Fitting a nanobody to a charged and aromatic site on dihydroorotase

A surface that mixes acids, bases and exposed aromatic rings poses an awkward problem. A binder has to cover the greasy parts while replacing the water it strips from the charged ones. This nanobody faced such a site on dihydroorotase from Christiangramia. All structures and effects on binding were computed by a model that predicts complexes and rates their interfaces; none was measured.

The target sequence: MKKFCFVSMLLIFFISFSANAQNSFNDIKVGETLIIQDSEQYQYSHIDFPRPNFIIKTGGIADYKKLVGTRVVVTRIETEGEETRVSLKRKDGKKFFGSFALVSANLEKAITSGELKR

The starting nanobody: QVQLQESGGGLVQAGGSLRLSCAVSGSGFYIRQLDWYRQAPGKQRELVASLFSSGQTNYADSVKGRFTITRDNAKNTVYLQMNSLKPEDTAVYYCHADARSRRGYGDSYDYWGQGTQVTVSS

Predicted starting complex, target first:
Amino acid sequence: MKKFCFVSMLLIFFISFSANAQNSFNDIKVGETLIIQDSEQYQYSHIDFPRPNFIIKTGGIADYKKLVGTRVVVTRIETEGEETRVSLKRKDGKKFFGSFALVSANLEKAITSGELKR
Amino acid sequence: QVQLQESGGGLVQAGGSLRLSCAVSGSGFYIRQLDWYRQAPGKQRELVASLFSSGQTNYADSVKGRFTITRDNAKNTVYLQMNSLKPEDTAVYYCHADARSRRGYGDSYDYWGQGTQVTVSS
């Protein structure tokens, strides 16, 4: 009886974990709006913003914290093996850092890590 | 690991054209940016062209309108088309990749090819 209760508790845990991960990105389509969130690191791990030196060379300011709360629109979705990659533009029509119209992101990892939200 | 192999260098007359190739191989990494650099004798290595994962390209002022960076995803190859070549374009050209591990939060890594010589005669 106690061993069966432990197995049941583990099954509930696995089901909950799988459902949360799957709901984060399965129905995102071209035209969807996402919101850039704060990163745990100064630079983003799953959104391919240019490195600071490339931003500075185009006359921009490499301040990733100003990206927090920016609304972005999915313009393209591609599958690379098991990864889903998205192209993102700013919803307000401005360029990232004044010079970059689009950025690419790993959709699944950006959402599950909290770098993007719906 | 990512491996980069340049080819297509050689001797060409001023005003001519040349296409460099960079074959990209390796597994377990996502290539977030591909670049061409060049280094002439006695000079610092300089950025020539960049291809970002978004598809956007950037060019050094000295090559704008003459050079074009492109990618063939089916061949895992990046190209540098060089038109209207000048003697000052003579250099060793290097392919560079900014890559991230596909597992975990992986740091970015810089990978370099061995370089290919381009010589533009006057």

Numbering ran sequentially along each chain, without an antibody scheme. At the start, the binder's CDR1 lay against target Asp48 and Arg85, CDR2 covered target Pro50, Phe54 and Phe100, and CDR3 reached target Ser45, Arg51 and Glu83. Each trial altered the template, the best design so far, and was compared with it.

The first trial, Asp98Asn in CDR3, increased predicted affinity. The aspartate had formed a salt bridge with target Arg51, which the neutral amide only grazed. Binder Asp110 already paired with that arginine, so another acid may have been redundant, and binder Arg32 gained a salt bridge with target Asp48. This variant became the template.

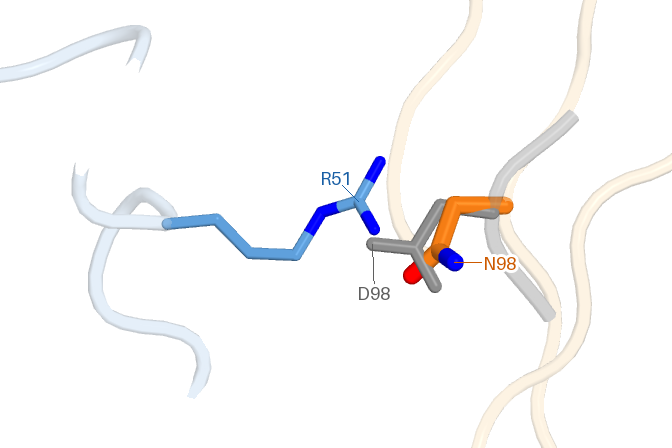
Asp98Asn beside target Arg51, with the old side chain in gray, the new one in orange and target residues in blue. Here and below, any dashes link polar atoms that lie close in one sampled model; the description keeps to bonds found in a majority of the models.

Arg32Tyr in CDR1 made predicted binding far weaker, and the model could no longer place the binder reliably. The arginine had rested against target Asp48, paired with its charge and hydrogen bonded to the backbone of target Phe49. Tyrosine cannot supply that charge, which apparently mattered more than any relief from repulsion by nearby target Arg51.

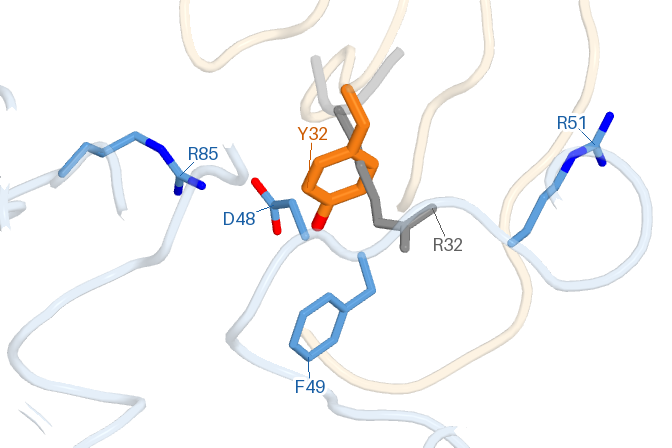
Arg32Tyr with target Asp48, Phe49, Arg51 and Arg85.

With Tyr30Met + Gly104Ser + Gly106Phe + Asp110Asn, predicted affinity decreased sharply, leaving no trustworthy arrangement to inspect. Binder Tyr30 had hydrogen bonded to target Asp48, Arg85 and Ser104, a network methionine could hardly reproduce. However, the salt bridge from binder Asp110 and the flexibility of the CDR3 glycines were given up too, so no single substitution could be blamed.

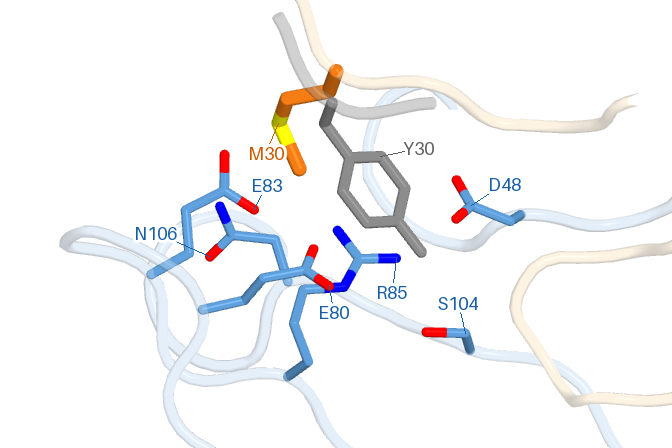
Tyr30Met, laid onto the earlier design's pose, with target Asp48, Glu80, Glu83, Arg85, Ser104 and Asn106.

Asn58Ile + Gly106Ser + Asp107Arg + Ser108Glu gave stronger predicted binding. In CDR2, Asn58 had only skimmed the target, whereas isoleucine settled against target Phe54 and Thr58, a plausible gain in buried nonpolar surface. In CDR3, Ser106 still brushed target Ser45, Arg107 found no lasting partner, and Glu108 came within reach of target Arg51. The credit could not be divided, and all four entered the template.

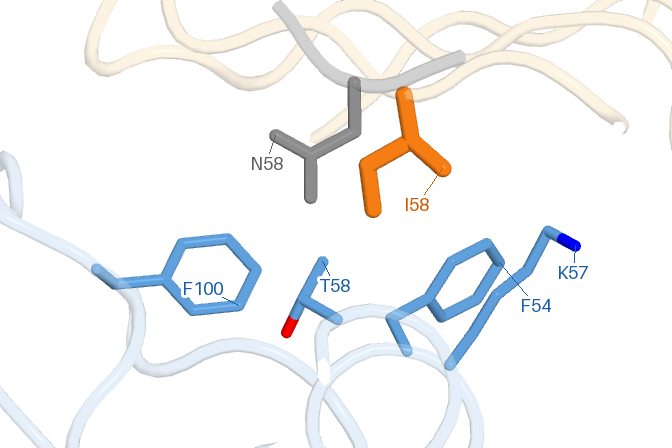
Asn58Ile with target Phe54, Lys57, Thr58 and Phe100.

Predicted binding was much weaker after Asp35Asn + Arg103His + Gly104Leu + Asp110Glu. Binder Glu110 kept the salt bridge with target Arg51, and Asn35 stayed at the fringe of target Phe54. Binder positions 103 and 104 lost only faint contact with target Lys109. These small differences did not explain so large a drop.

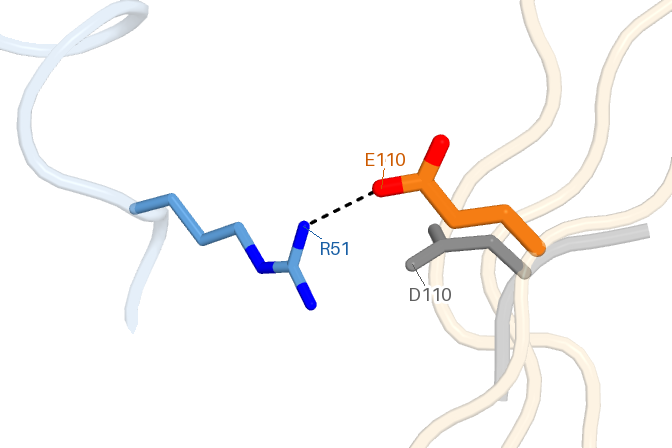
Asp110Glu with target Arg51.

Phe29Tyr left predicted affinity essentially unchanged. Neither ring made steady contact with the target from this CDR1 position, so the added hydroxyl had little to act on. Elsewhere, binder Tyr105 gained a backbone hydrogen bond to target Ser45, and binder Arg102 lost a salt bridge with target Glu80. The template was kept.

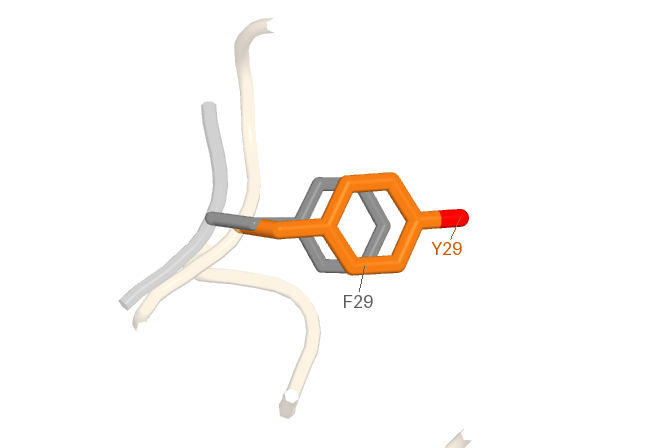
Phe29Tyr, with no target residue close enough to draw.

Ile58Arg decreased predicted affinity. The arginine lay against target Phe100 and hydrogen bonded to the backbone of target Ser99, but it abandoned the isoleucine's contacts with target Phe54 and Thr58. Binder Gln56 also lost its own bond to Ser99, turning to target Leu102. A long, charged side chain seemed a poor exchange for nonpolar cover on the target helix.

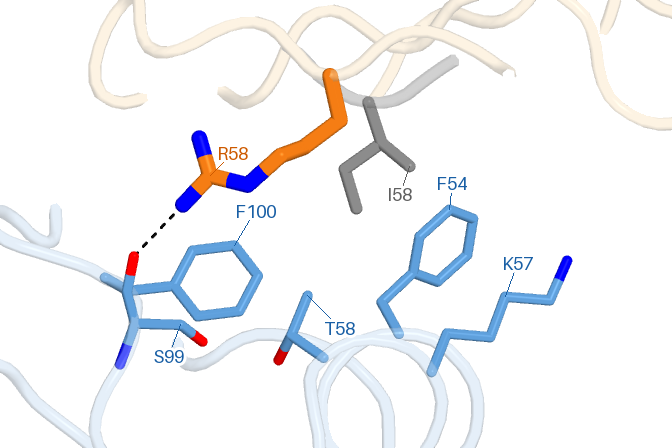
Ile58Arg with target Phe54, Lys57, Thr58, Ser99 and Phe100.

Tyr30Trp + Asp35Asn + Ser53Thr + Ser106Gly weakened predicted binding. Tryptophan still leaned on target Arg85 and hydrogen bonded to target Asp48, but lacked the tyrosine's bonds to target Arg85 and Ser104. Binder Thr53 lost the serine's bond to Asp48, while the other substitutions altered only marginal contacts. A thinner polar network was a likely cause, though this trial could not separate the contributions.

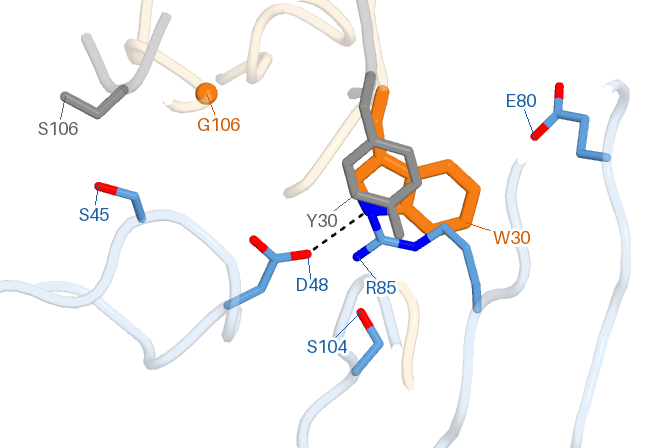
Tyr30Trp and Ser106Gly with target Ser45, Asp48, Glu80, Arg85 and Ser104.

For Phe52Tyr + Ser53Gly + Asn98Gln + Asp110Ser, the decrease in predicted affinity was large, and the binder's position became uncertain. Binder Phe52 had nestled among target Pro50, Phe54 and Phe100, where a hydroxyl might be costly to bury. Glycine removed the side chain that bonded to target Asp48, and both CDR3 substitutions changed residues facing target Arg51. Several causes were possible.

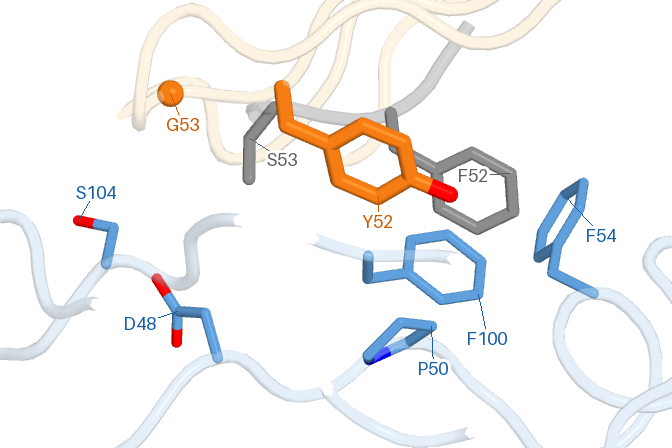
Phe52Tyr and Ser53Gly with target Asp48, Pro50, Phe54, Phe100 and Ser104.

Tyr30Arg + Gln56Glu + Ile58Tyr + Gly104Asp produced about the same predicted binding, and the template stayed. Binder Arg30 formed a salt bridge with target Asp48 but sat close to the like charge of target Arg85. Binder Glu56 traded a bond to the target backbone at Ser99 for bonds at Ala101 and Leu102. Binder Tyr58 touched target Thr58 but not Phe54, and Asp104 had no steady partner. Gains and losses may have cancelled.

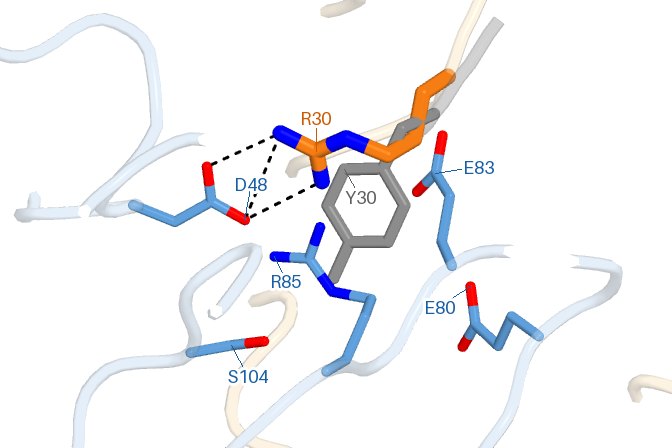
Tyr30Arg with target Asp48, Glu80, Glu83, Arg85 and Ser104.

Predicted affinity decreased with Ser53Lys in CDR2. The lysine stretched past target Ser104 to form a salt bridge with target Glu80, giving up the serine's hydrogen bond to target Asp48. The new ion pair, made by a flexible side chain, apparently did not repay the loss of that short-range bond.

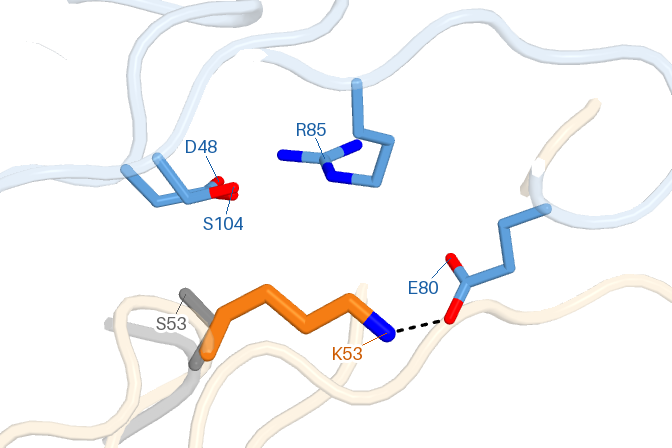
Ser53Lys with target Asp48, Glu80, Arg85 and Ser104.

Ser106Ala made no appreciable difference to predicted binding and was not kept. Alanine sat more snugly against target Ser45 than serine had, but a methyl group buries little surface. This CDR3 position seemed to have no need for a hydroxyl.

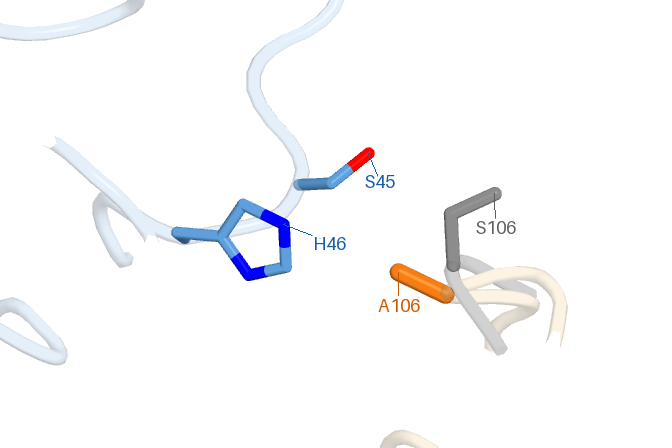
Ser106Ala with target Ser45 and His46.

After Gln33Thr in CDR1, predicted binding was weaker. Glutamine had lain against target Phe54, which the shorter threonine scarcely reached. Binder Ser50 picked up contact with that ring, but binder Tyr30 lost its hydrogen bonds to target Asp48 and Arg85, and binder Ser53 lost its bond to Asp48. The glutamine may therefore have helped hold the neighboring polar contacts in register.

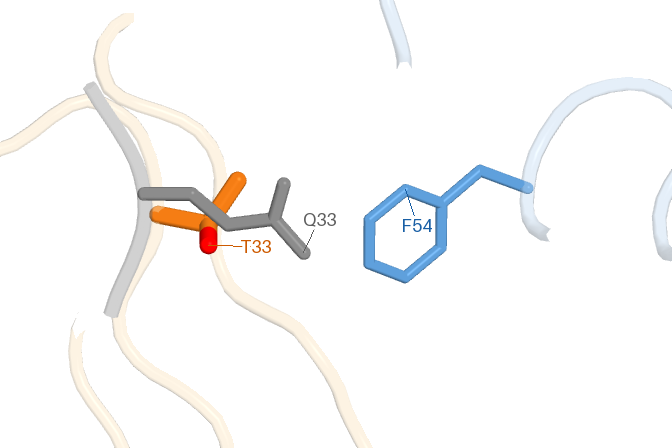
Gln33Thr with target Phe54.

Ser53Thr, now on its own, decreased predicted affinity. Threonine retained a hydroxyl yet only grazed target Asp48 and Ser104, and the hydrogen bond to Asp48 disappeared. Its extra methyl probably hindered the required orientation. As with lysine, losing this bond accompanied weaker predicted binding, and it may account for some of the decrease in the earlier combination containing Thr53.

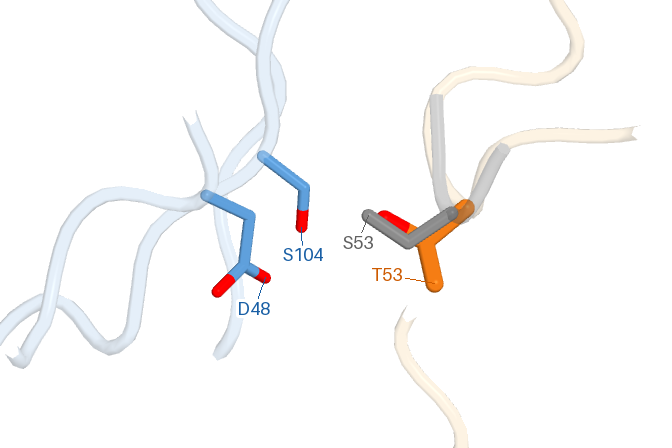
Ser53Thr with target Asp48 and Ser104.

Ser54Val + Gln56Ile + Glu108Trp + Asp110Arg weakened predicted binding greatly, and no dependable complex emerged. Binder Ser54 had rested against target Leu102 and Val103, and binder Gln56 had bonded to the backbone of target Ser99. Their branched, nonpolar replacements offered no side-chain hydrogen bonds. Meanwhile, the acids near target Arg51 gave way to a bulky ring and a like charge. Either set of changes could have been responsible.

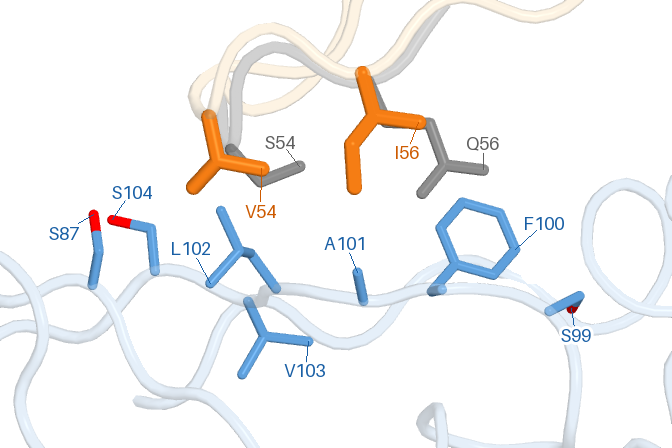
Ser54Val and Gln56Ile with target Ser87, Ser99, Phe100, Ala101, Leu102, Val103 and Ser104.

Gly104Asp alone increased predicted affinity and was carried into the template. Glycine had been at the edge of target Lys109, and the aspartate made no steady target contact, so any benefit was probably indirect, perhaps through the shape of CDR3. Binder Tyr105 gained a hydrogen bond to target Glu83, and binder Tyr30 closed against target Asp48. Binder Arg100 shifted its bond to the target backbone from Ser45 to Tyr44 and lost a salt bridge with Asp48, while binder Arg102 let go of Lys109. In the earlier combination, the accompanying substitutions may have masked this benefit.

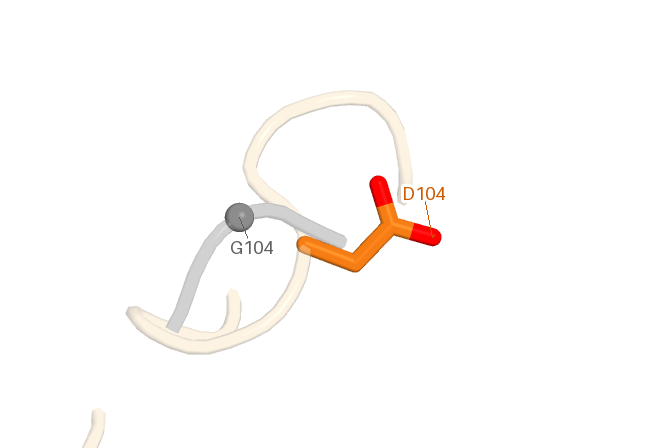
Gly104Asp, with the old binder laid onto the new pose and no target residue close enough to draw.

Predicted affinity held about level with Asp110Ser. Serine gave up the salt bridge with target Arg51, and binder Glu108 lost its bridge to that residue as well. These ion pairs seemed to contribute little overall, perhaps because water competed well for the charges. The template kept its aspartate.

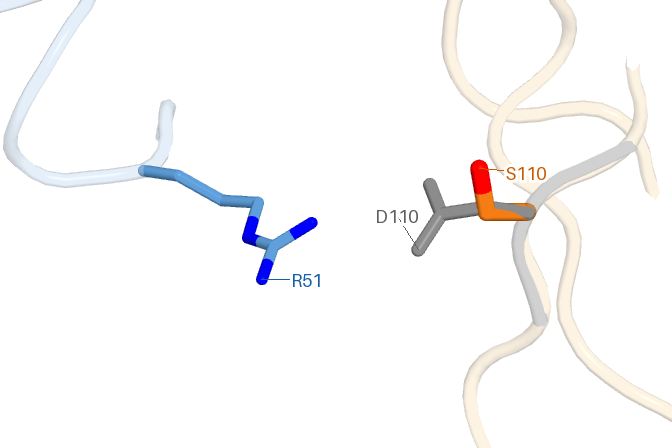
Asp110Ser with target Arg51.

Tyr105Trp in CDR3 left predicted binding much as it was and was not adopted. Both rings lay against target His46 and Lys109, but tryptophan lacked the hydrogen bond to target Glu83. Either that bond was worth little or the larger ring made up for it.

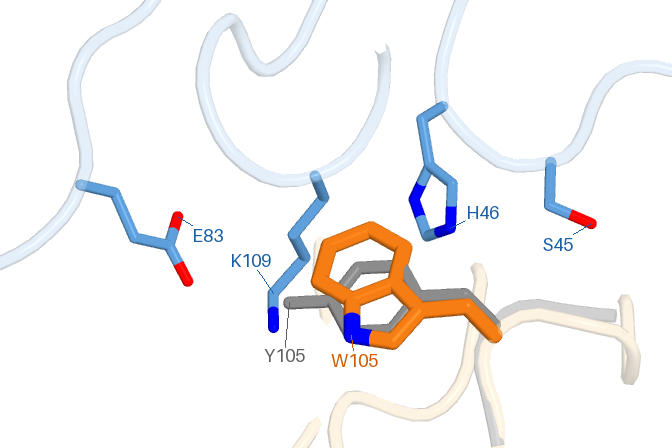
Tyr105Trp with target Ser45, His46, Glu83 and Lys109.

The best design overall carried Asn58Ile + Asp98Asn + Gly104Asp + Gly106Ser + Asp107Arg + Ser108Glu. Its predicted binding was far stronger than that of the starting nanobody, and its interface was modelled with confidence.

The final sequence: QVQLQESGGGLVQAGGSLRLSCAVSGSGFYIRQLDWYRQAPGKQRELVASLFSSGQTIYADSVKGRFTITRDNAKNTVYLQMNSLKPEDTAVYYCHANARSRRDYSREYDYWGQGTQVTVSS

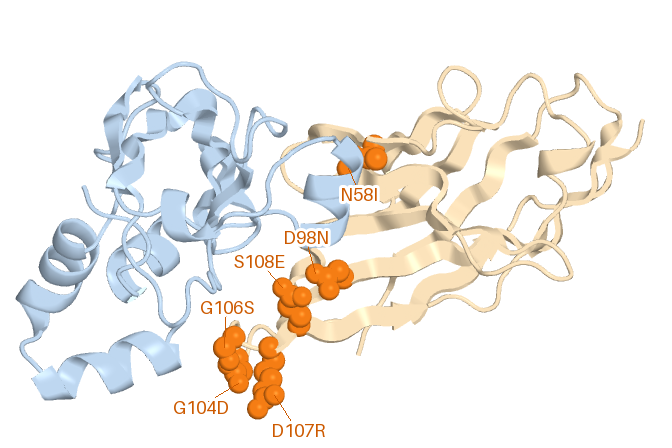
The final complex, with the target in pale blue, the binder in pale orange and side chains that differ from the start as orange spheres.

The predictions favored, above all, well-placed partners for target Asp48: a positive arginine at binder position 32 and a small, unbranched serine at 53. Binder Tyr30 linked Asp48 to target Arg85, though arginine was tolerated there in one combination. The patch around target Phe54 and Phe100 favored close nonpolar cover from binder Leu47, Phe52 and Ile58, with the long side chain of Gln33 alongside. Polar binder Ser54 and Gln56 met the adjacent target backbone, although they, like Leu47 and Phe52, were never tested singly.

In CDR3, the predictions favored neutral asparagine at 98 and aspartate at 104, and accepted either tyrosine or tryptophan at 105. Binder Arg100 and Arg102, never varied, held target Tyr44 and Glu83. The substitutions to avoid were tyrosine at binder position 32, threonine at 33, lysine or threonine at 53, and arginine at 58. Salt bridges for their own sake were a poor guide: those to target Arg51 appeared dispensable, and reaching target Glu80 did not make up for leaving Asp48.